Side-chain swaps in a nanobody against a bacterial toxin

Target, a bacterial toxin or one domain of it: MIYRANKPEEAIKSQINKEKHGIDFVDAQNLWRDENALIIPANIVDEEIRYALISKFQNKCYIAIFTLRSDIYRIISVRRCRKNEEKNYEKDNGPRV

Starting nanobody: DVQLVESGGGLVQAGGSLRLSCAASGFTFSSRAMYWGRQAPGKGREWVSGISRNSDSTAYASSVKGRFTISRDNAKNTLYLQMNNLKPEDTALYYCVKFRFRTVAVELFLKLPSYWGQGTQVTVSS

Modelled complex:
């Protein structure tokens, strides 16, 4: 379950993200469909573990920051990949402890 | 249809060895990191080991590191787990695991949608 658009505060965040980064959270759900995507740890913020999804949609690389709450992926932000993040998508990344 | 078929389990004395195999089909095996998981009696599932798609990177749970070796043969679509110096606490049903994604962080092993085989039983007697 990825993002629930029927909550008003989530719809506002999604629109802000579209204005800043050119993608809303509805379209960002397609990033979870890329079978070549990477999911890696990100920084802890406010005692909440965050994860990064590095993925492609419509031949563009995006990085989505999200948390996992009660079986729901909560999208925090989505933006285009920087060069090092796109290189990370291209590497043979393996499991790490 | 994704299929993961584990084999090679059995009954073994403590200190012994077993080699597990997982035959994979229904997806491009060489494009995916692959994982072993296990479930001991009365316990939850846990991650055991993982290997990158080209074997350039491997990782192990601390309880098995130095004793278990993960490997793969991409030409045969087969994942392996060599288990040496087996202990009674290694007794478990062992599973071959694939995620929808190419690679996932180990701490998400149980939190993300994944495909698990039927498992192969390993029993280590004292």
């Amino acid at each position: 379950m990825i993002y629930r658009a029927n909550k008003p505060e989530e719809a506002i965040k999604s629109q802000i993200n579209k204005e800043k980064h050119g993608i809303d959270f509805v379209d960002a759900q397609n990033l979870w469909r890329d079978e070549n995507a990477l999911i890696i740890p990100a920084n802890i913020v406010d005692e909440e573990i965050r994860y990064a999804l590095i993925s492609k949609f419509q031949n563009k690389c995006y990085i989505a920051i999200f948390t996992l709450r009660s079986d729901i992926y909560r999208i925090i932000s989505v933006r285009r990949c920087r060069k090092n993040e796109e290189k990370n998508y291209e590497k043979d990344n393996g499991p790490r402890v | 249809d994704v299929q993961l078929v584990e084999s090679g389990g059995g009954l073994v004395q403590a200190g012994g060895s077993l080699r597990l195999s997982c035959a994979a089909s229904g997806f491009t095996f060489s494009s995916r990191a692959m994982y072993w998981g296990r479930q001991a009696p009365g316990k939850g599932r846990e991650w055991v080991s993982g290997i990158s798609r080209n074997s350039d990177s491997t990782a192990y749970a601390s309880s098995v590191k130095g004793r278990f070796t993960i490997s793969r043969d991409n030409a045969k679509n087969t994942l392996y787990l060599q288990m040496n110096n087996l202990k009674p606490e290694d007794t478990a049903l062992y599973y071959c695991v694939k995620f929808r994604f190419r690679t996932v962080a180990v701490e998400l092993f149980l939190k993300l949608p994944s495909y698990w085989g039927q498992g192969t039983q390993v029993t280590v007697s004292s």

The target site comprises a strand carrying Leu38, Ile39 and Ile40, neighbouring aromatics such as Trp32, Tyr51 and Tyr73, a loop bearing Glu35, and a tail from Lys91 to Val97. The binder's CDR3 pairs with the strand, CDR1 reaches Glu35, and CDR2 faces the tail.

All structures and binding effects here are inferred by computation, not observed. Numbering is sequential along each chain, with no antibody scheme. Each variant is made from the incumbent, the best design so far, and compared with it. Swapped residues are the binder's, and the partners they touch are the target's.

The first variant is Phe99Arg/Thr103Ile, in CDR3. Phe99 has no lasting contact, while Thr103 hydrogen-bonds to the backbone of target Ile39 and Asn93. My read of the prediction is a probable gain in affinity, and this becomes the incumbent. Arg99 stays clear of the target, Ile103 only grazes it, and CDR2 loses hydrogen bonds to Asp92. However, binder Arg102 now pairs with the Ile39 backbone and binder Val104 meets Leu38 and Ile40, so the loop may sit better along the strand.

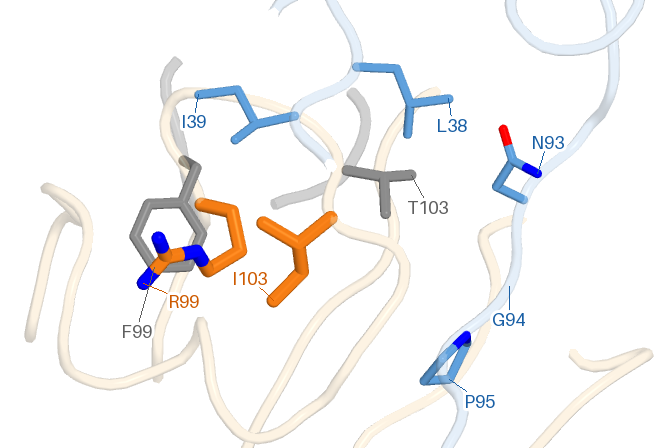
Thr103Ile and Phe99Arg near target Leu38, Ile39 and Asn93, with old side chains gray, new ones orange and target residues blue. Each close-up shows one of several predicted models, with close polar atoms joined by dashes; the text counts only contacts that most of the models share.

Arg32Lys/Ser57Arg/Val104Ser alters each CDR. Arg32 and Ser57 hydrogen-bond to the backbone of target Glu35 and Pro95 respectively, and Val104 rests on Leu38 and Ile40. Predicted affinity improves, so these swaps carry forward. Lys32 forms a salt bridge with Glu35, Arg57 lies against Gly94, and Ser104 pairs backbone to backbone with Ile39. Charge matching and added strand pairing could both contribute.

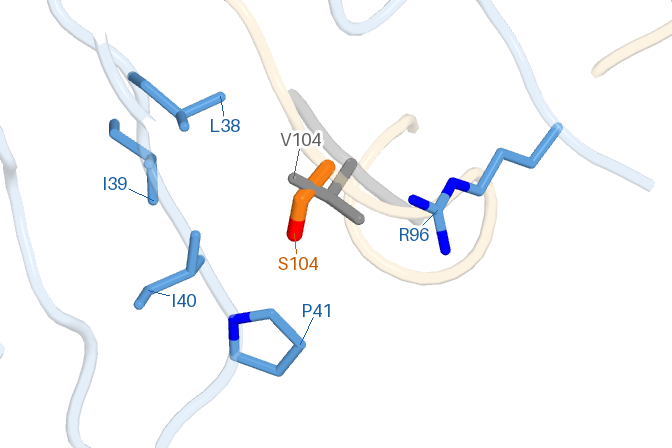
Val104Ser beside target Leu38, Ile39 and Ile40.

Lys32Tyr/Tyr35Ser/Leu112Tyr replaces the salt-bridging lysine, a CDR1 tyrosine that brushes target Pro95, and a CDR3 leucine seated on Ile39 and Tyr51. Modelled recognition of the target is far poorer. The pose shifts: Tyr32 hydrogen-bonds to Glu35, Ser35 has no partner, and Tyr112 meets Met1, Ile39 and Phe66. Losing the charge pair and disturbing the hydrophobic fit are both plausible causes.

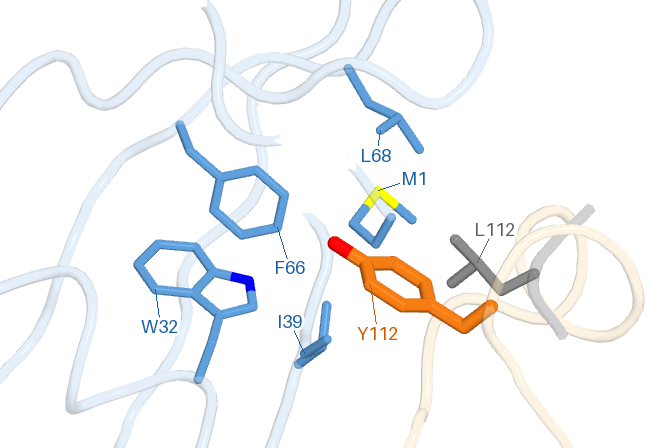
Leu112Tyr near target Met1, Ile39 and Phe66, with the old binder overlaid on the new pose.

In Arg57Met/Arg102Tyr, the first arginine touches target Gly94. The second pairs with the strand, leans on Leu38 and hydrogen-bonds to the backbone of Asn36, Tyr89 and Lys91. In silico, these swaps should lower affinity sharply. No reliable binding arrangement emerges. Tyrosine probably cannot replace a guanidinium group that donates hydrogen bonds in several directions.

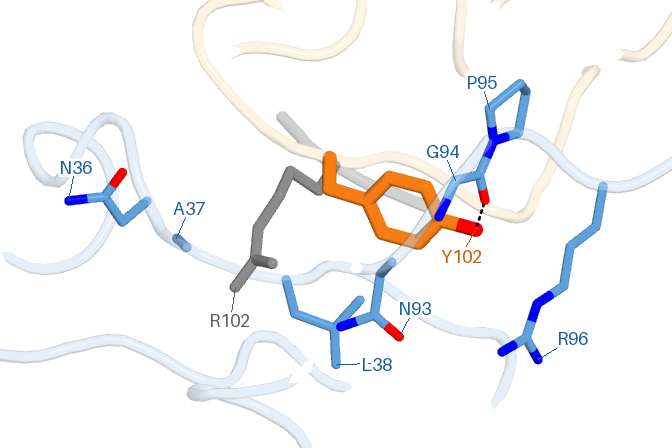
Arg102Tyr beside target Asn36, Ala37 and Leu38.

Consider Lys32Tyr/Arg57Ser/Arg100Asn, which replaces the partners of target Glu35 and Gly94 and a CDR3 arginine glancing off Trp32 and Glu35. Predicted affinity falls. Tyr32 merely rests against Glu35, the other new residues make faint contact, and binder Arg53 loses its salt bridge to Asp92. Removing positive charge near these acidic residues may be the cost.

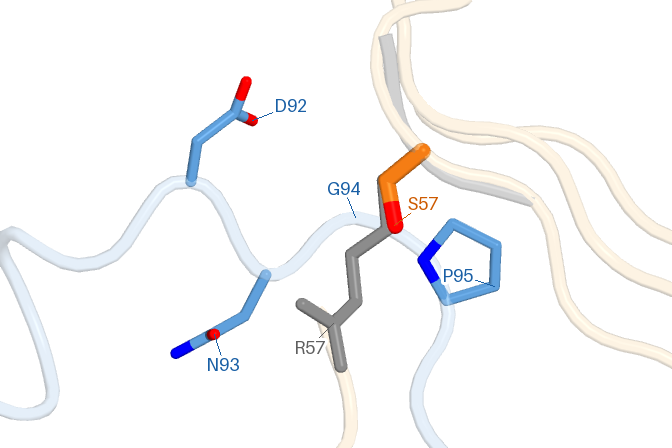
Arg57Ser near target Asp92, Gly94 and Pro95, with the old binder overlaid on the new pose.

Arg100Val/Arg102Ile exchanges the lightly engaged Arg100 and the extensively bonded Arg102 for branched hydrophobes. I read the prediction as a probable large loss in affinity. The complex cannot be placed with confidence. Neither new side chain can hydrogen-bond, which presumably matters most at 102.

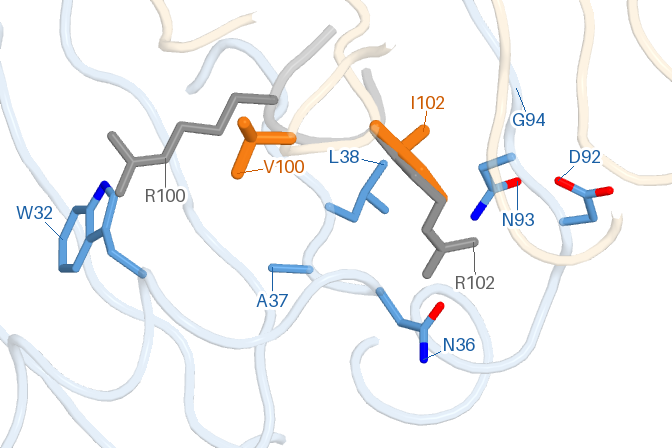
Arg102Ile and Arg100Val near target Trp32, Asn36 and Leu38.

Asn54Lys/Arg102Asp/Ile103Thr changes a CDR2 residue without a partner, the arginine linking the target's strand and tail, and the isoleucine skimming that strand. The computed affinity shows a steep decline. Lys54 touches nothing steadily and Thr103 bonds to the Ile39 backbone. Asp102 keeps only its pairing with Ile39, and binder Lys32 loses its salt bridge. A short acid is probably ill suited to a place where arginine reaches backbone carbonyls.

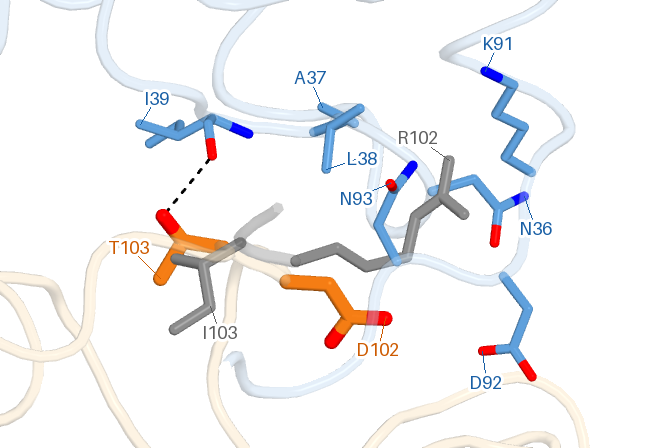
Arg102Asp and Ile103Thr near target Asn36, Ile39 and Lys91.

Ala33Leu/Arg57Phe/Lys111Leu involves an alanine close to target Pro95, the arginine on Gly94, and a lysine fringing Ile49, Tyr51 and Leu68. Modelled recognition is about equal, and the incumbent stays. Phe57 lies on Asn93 and Gly94, while both leucines make only light contact. Position 57 apparently can do without a positive charge, at least in this combination.

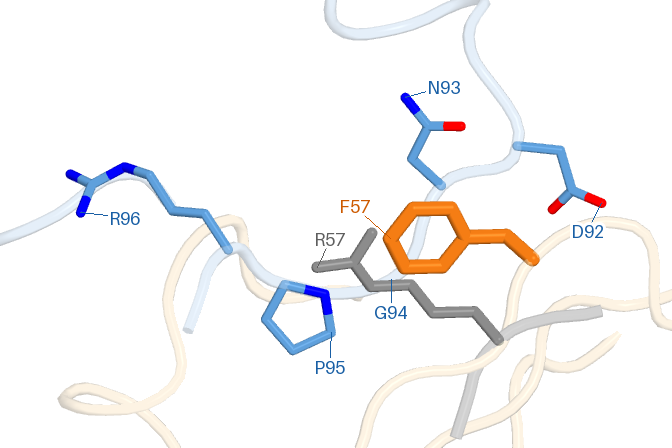
Arg57Phe beside target Asn93, Gly94 and Pro95.

Lys32Tyr/Arg57Asp/Ala105Val replaces the partners of target Glu35 and Gly94, plus a CDR3 alanine with no regular contact. In silico, affinity should drop heavily. Tyr32 hydrogen-bonds to Glu35, Asp57 just reaches Pro95, and Val105 meets Pro41 while binder Leu108 loses Ile40 and Pro41. Valine may displace its neighbour, and the charge changes may add to the loss.

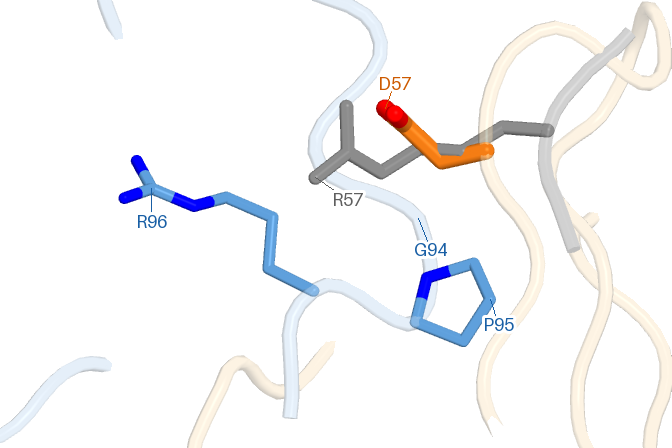
Arg57Asp near target Gly94, Pro95 and Arg96.

Take Arg57Asp/Phe101Arg, where Arg57 touches target Gly94 and Phe101, in CDR3, nestles against Trp32, Ala37 and Ile39. Expected affinity is greatly lowered. Asp57 again makes scant contact. Arg101 still reaches Trp32 and Ile39 and bonds to the Trp32 backbone, but a flexible, charged chain probably suits this hydrophobic patch less than a ring does.

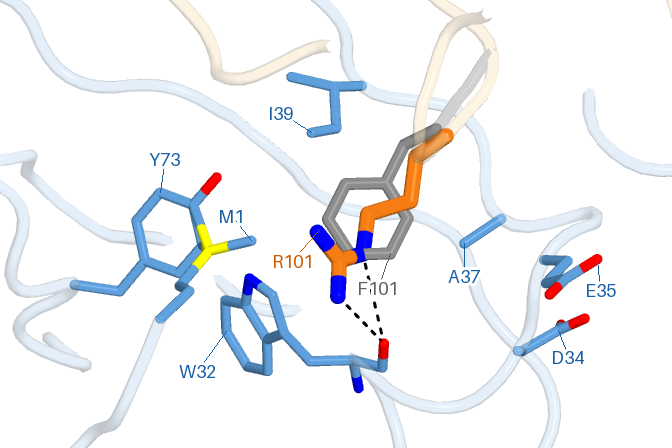
Phe101Arg beside target Trp32, Ala37 and Ile39.

Phe101Ile/Ile103Thr/Pro113Gln alters the same ring, the isoleucine by the strand, and a CDR3 proline resting on target Leu68 and Tyr73. My reading is a probable large loss in predicted affinity. Ile101 keeps the ring's partners, Thr103 bonds to the Ile39 backbone, and Gln113 scarcely reaches Tyr73. Binder Ser104 and Leu108 both lose Ile40, suggesting a reseated loop, though no single swap can be blamed.

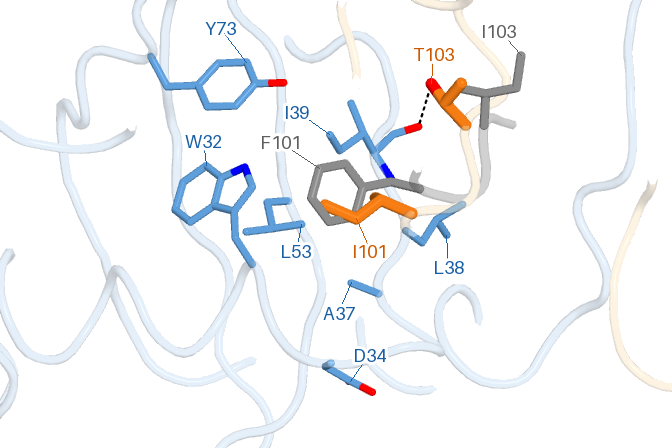
Phe101Ile and Ile103Thr near target Trp32, Leu38 and Ile39.

Tyr35Leu/Arg57Val/Leu112Ile changes the residues by target Pro95 and Gly94 and the leucine on Ile39 and Tyr51. Computed affinity declines. Leu35 has no partner, Val57 meets Pro95, Ile112 keeps the leucine's contacts, and binder Phe101 loses Ala37. These modest changes do not clearly explain the result.

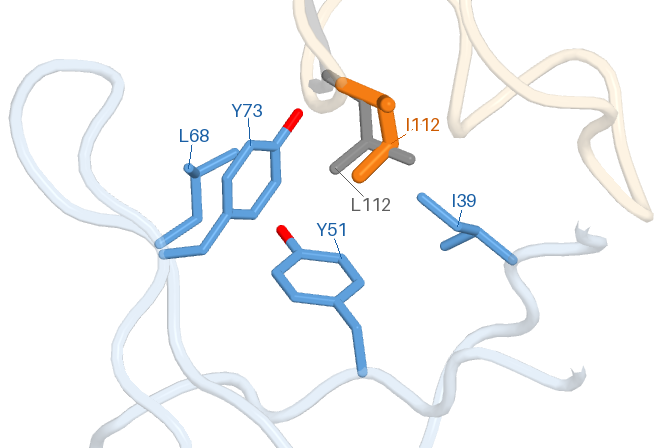
Leu112Ile beside target Ile39 and Tyr51.

In Asn54Asp/Val106Ile/Leu112Phe, the old Asn54 has no partner, Val106 touches target Val97, and Leu112 sits on Ile39 and Tyr51. Modelled recognition is improved, making this the incumbent. Asp54 stays unengaged and Ile106 grazes Arg96, but Phe112 adds Phe66 and Tyr73 to the leucine's partners. Binder Lys32 also gains a hydrogen bond to Asn36. Fuller coverage of the aromatic patch is a likely reason, although the swap at 112 is not isolated.

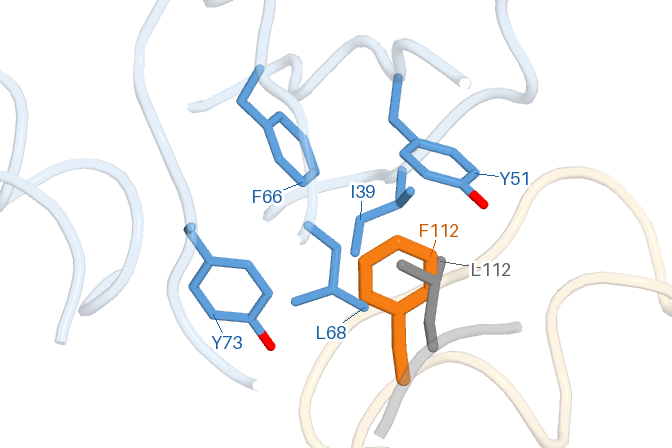
Leu112Phe among target Ile39, Tyr51, Phe66 and Tyr73.

Ser52Asn/Phe101Tyr changes a CDR2 serine lightly touching the target's tail and the ring on Trp32 and Ile39. In silico, affinity should be essentially unaltered, so neither swap is kept. Asn52 hydrogen-bonds to Asp92, and Tyr101 retains the packing while bonding to the Trp32 backbone. The new bonds may only repay the cost of shedding water.

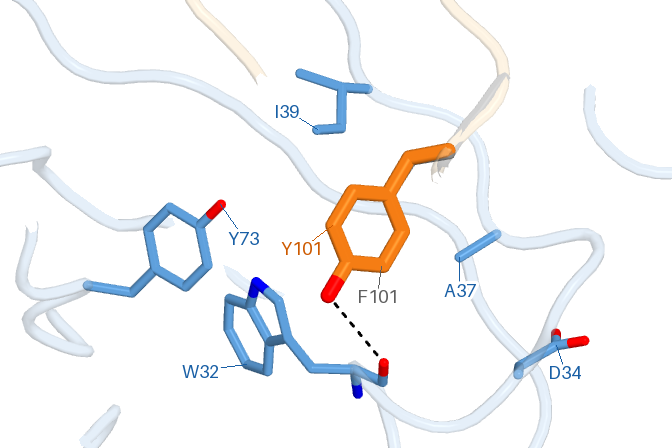
Phe101Tyr beside target Trp32 and Ile39.

Consider Arg53Ser/Phe101Tyr/Phe112Leu. Arg53 forms a salt bridge with target Asp92, and the phenylalanines cover the hydrophobic surface around Ile39. Predicted affinity is lowered. Ser53 has no partner, Leu112 gives up Phe66 and Tyr73, and Tyr101 keeps its ring contacts while also reaching Tyr73. Since Tyr101 appeared tolerated before, the other swaps are likelier causes.

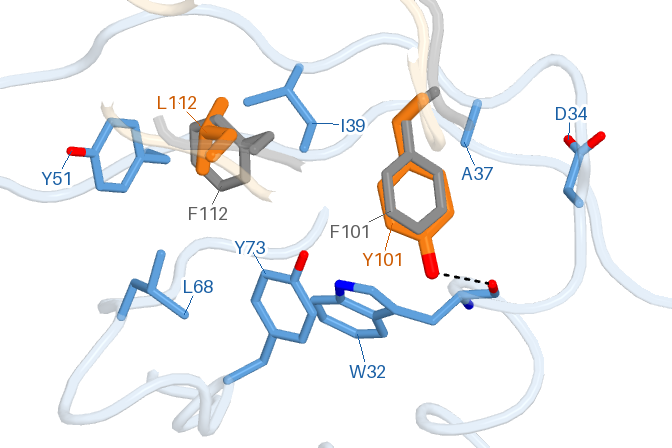
Phe101Tyr and Phe112Leu near target Trp32, Ile39, Tyr51 and Tyr73.

Phe101Tyr/Glu107Asp changes the ring on target Trp32 and Ile39 and a CDR3 glutamate brushing Pro41. My read of the prediction is probably no real difference, and the incumbent stands. Tyr101 again bonds to the Trp32 backbone, while Asp107 falls out of contact. The hydroxyl seems dispensable, and position 107 peripheral.

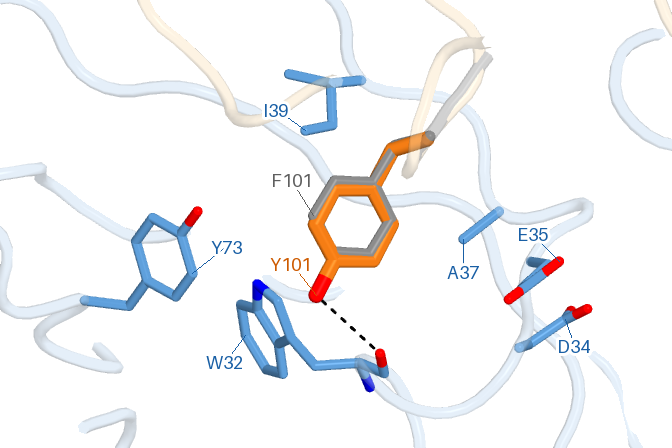
Phe101Tyr near target Trp32, Ala37 and Ile39.

The best design overall carries Arg32Lys/Asn54Asp/Ser57Arg/Phe99Arg/Thr103Ile/Val104Ser/Val106Ile/Leu112Phe. It has a confidently modelled interface and is predicted to bind far better than the start.

Final nanobody: DVQLVESGGGLVQAGGSLRLSCAASGFTFSSKAMYWGRQAPGKGREWVSGISRDSDRTAYASSVKGRFTISRDNAKNTLYLQMNNLKPEDTALYYCVKRRFRISAIELFLKFPSYWGQGTQVTVSS

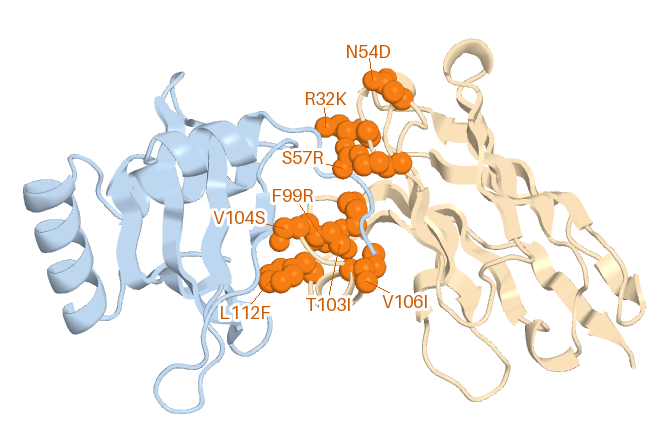
The final complex, with the target pale blue, the binder pale orange and side chains that differ from the start as orange spheres.

The predictions favor a CDR3 that pairs with the target strand at Ala37 and Ile39 through binder positions 102 and 104, with arginine at 102 tying in the backbone of target Asn36, Tyr89 and Lys91. Around target Ile39 they favor hydrophobic cover from the binder: phenylalanine or tyrosine at 101, leucine at 108 and phenylalanine at 112. They also favor binder Lys32 and Arg53 opposite target Glu35 and Asp92.

They argue most strongly against replacing binder Arg102. Variants with a nonaromatic residue at 101, tyrosine at 32, aspartate at 57 or threonine restored at 103 also fare worse, though always alongside other swaps. An added hydrogen bond does not by itself promise a predicted gain.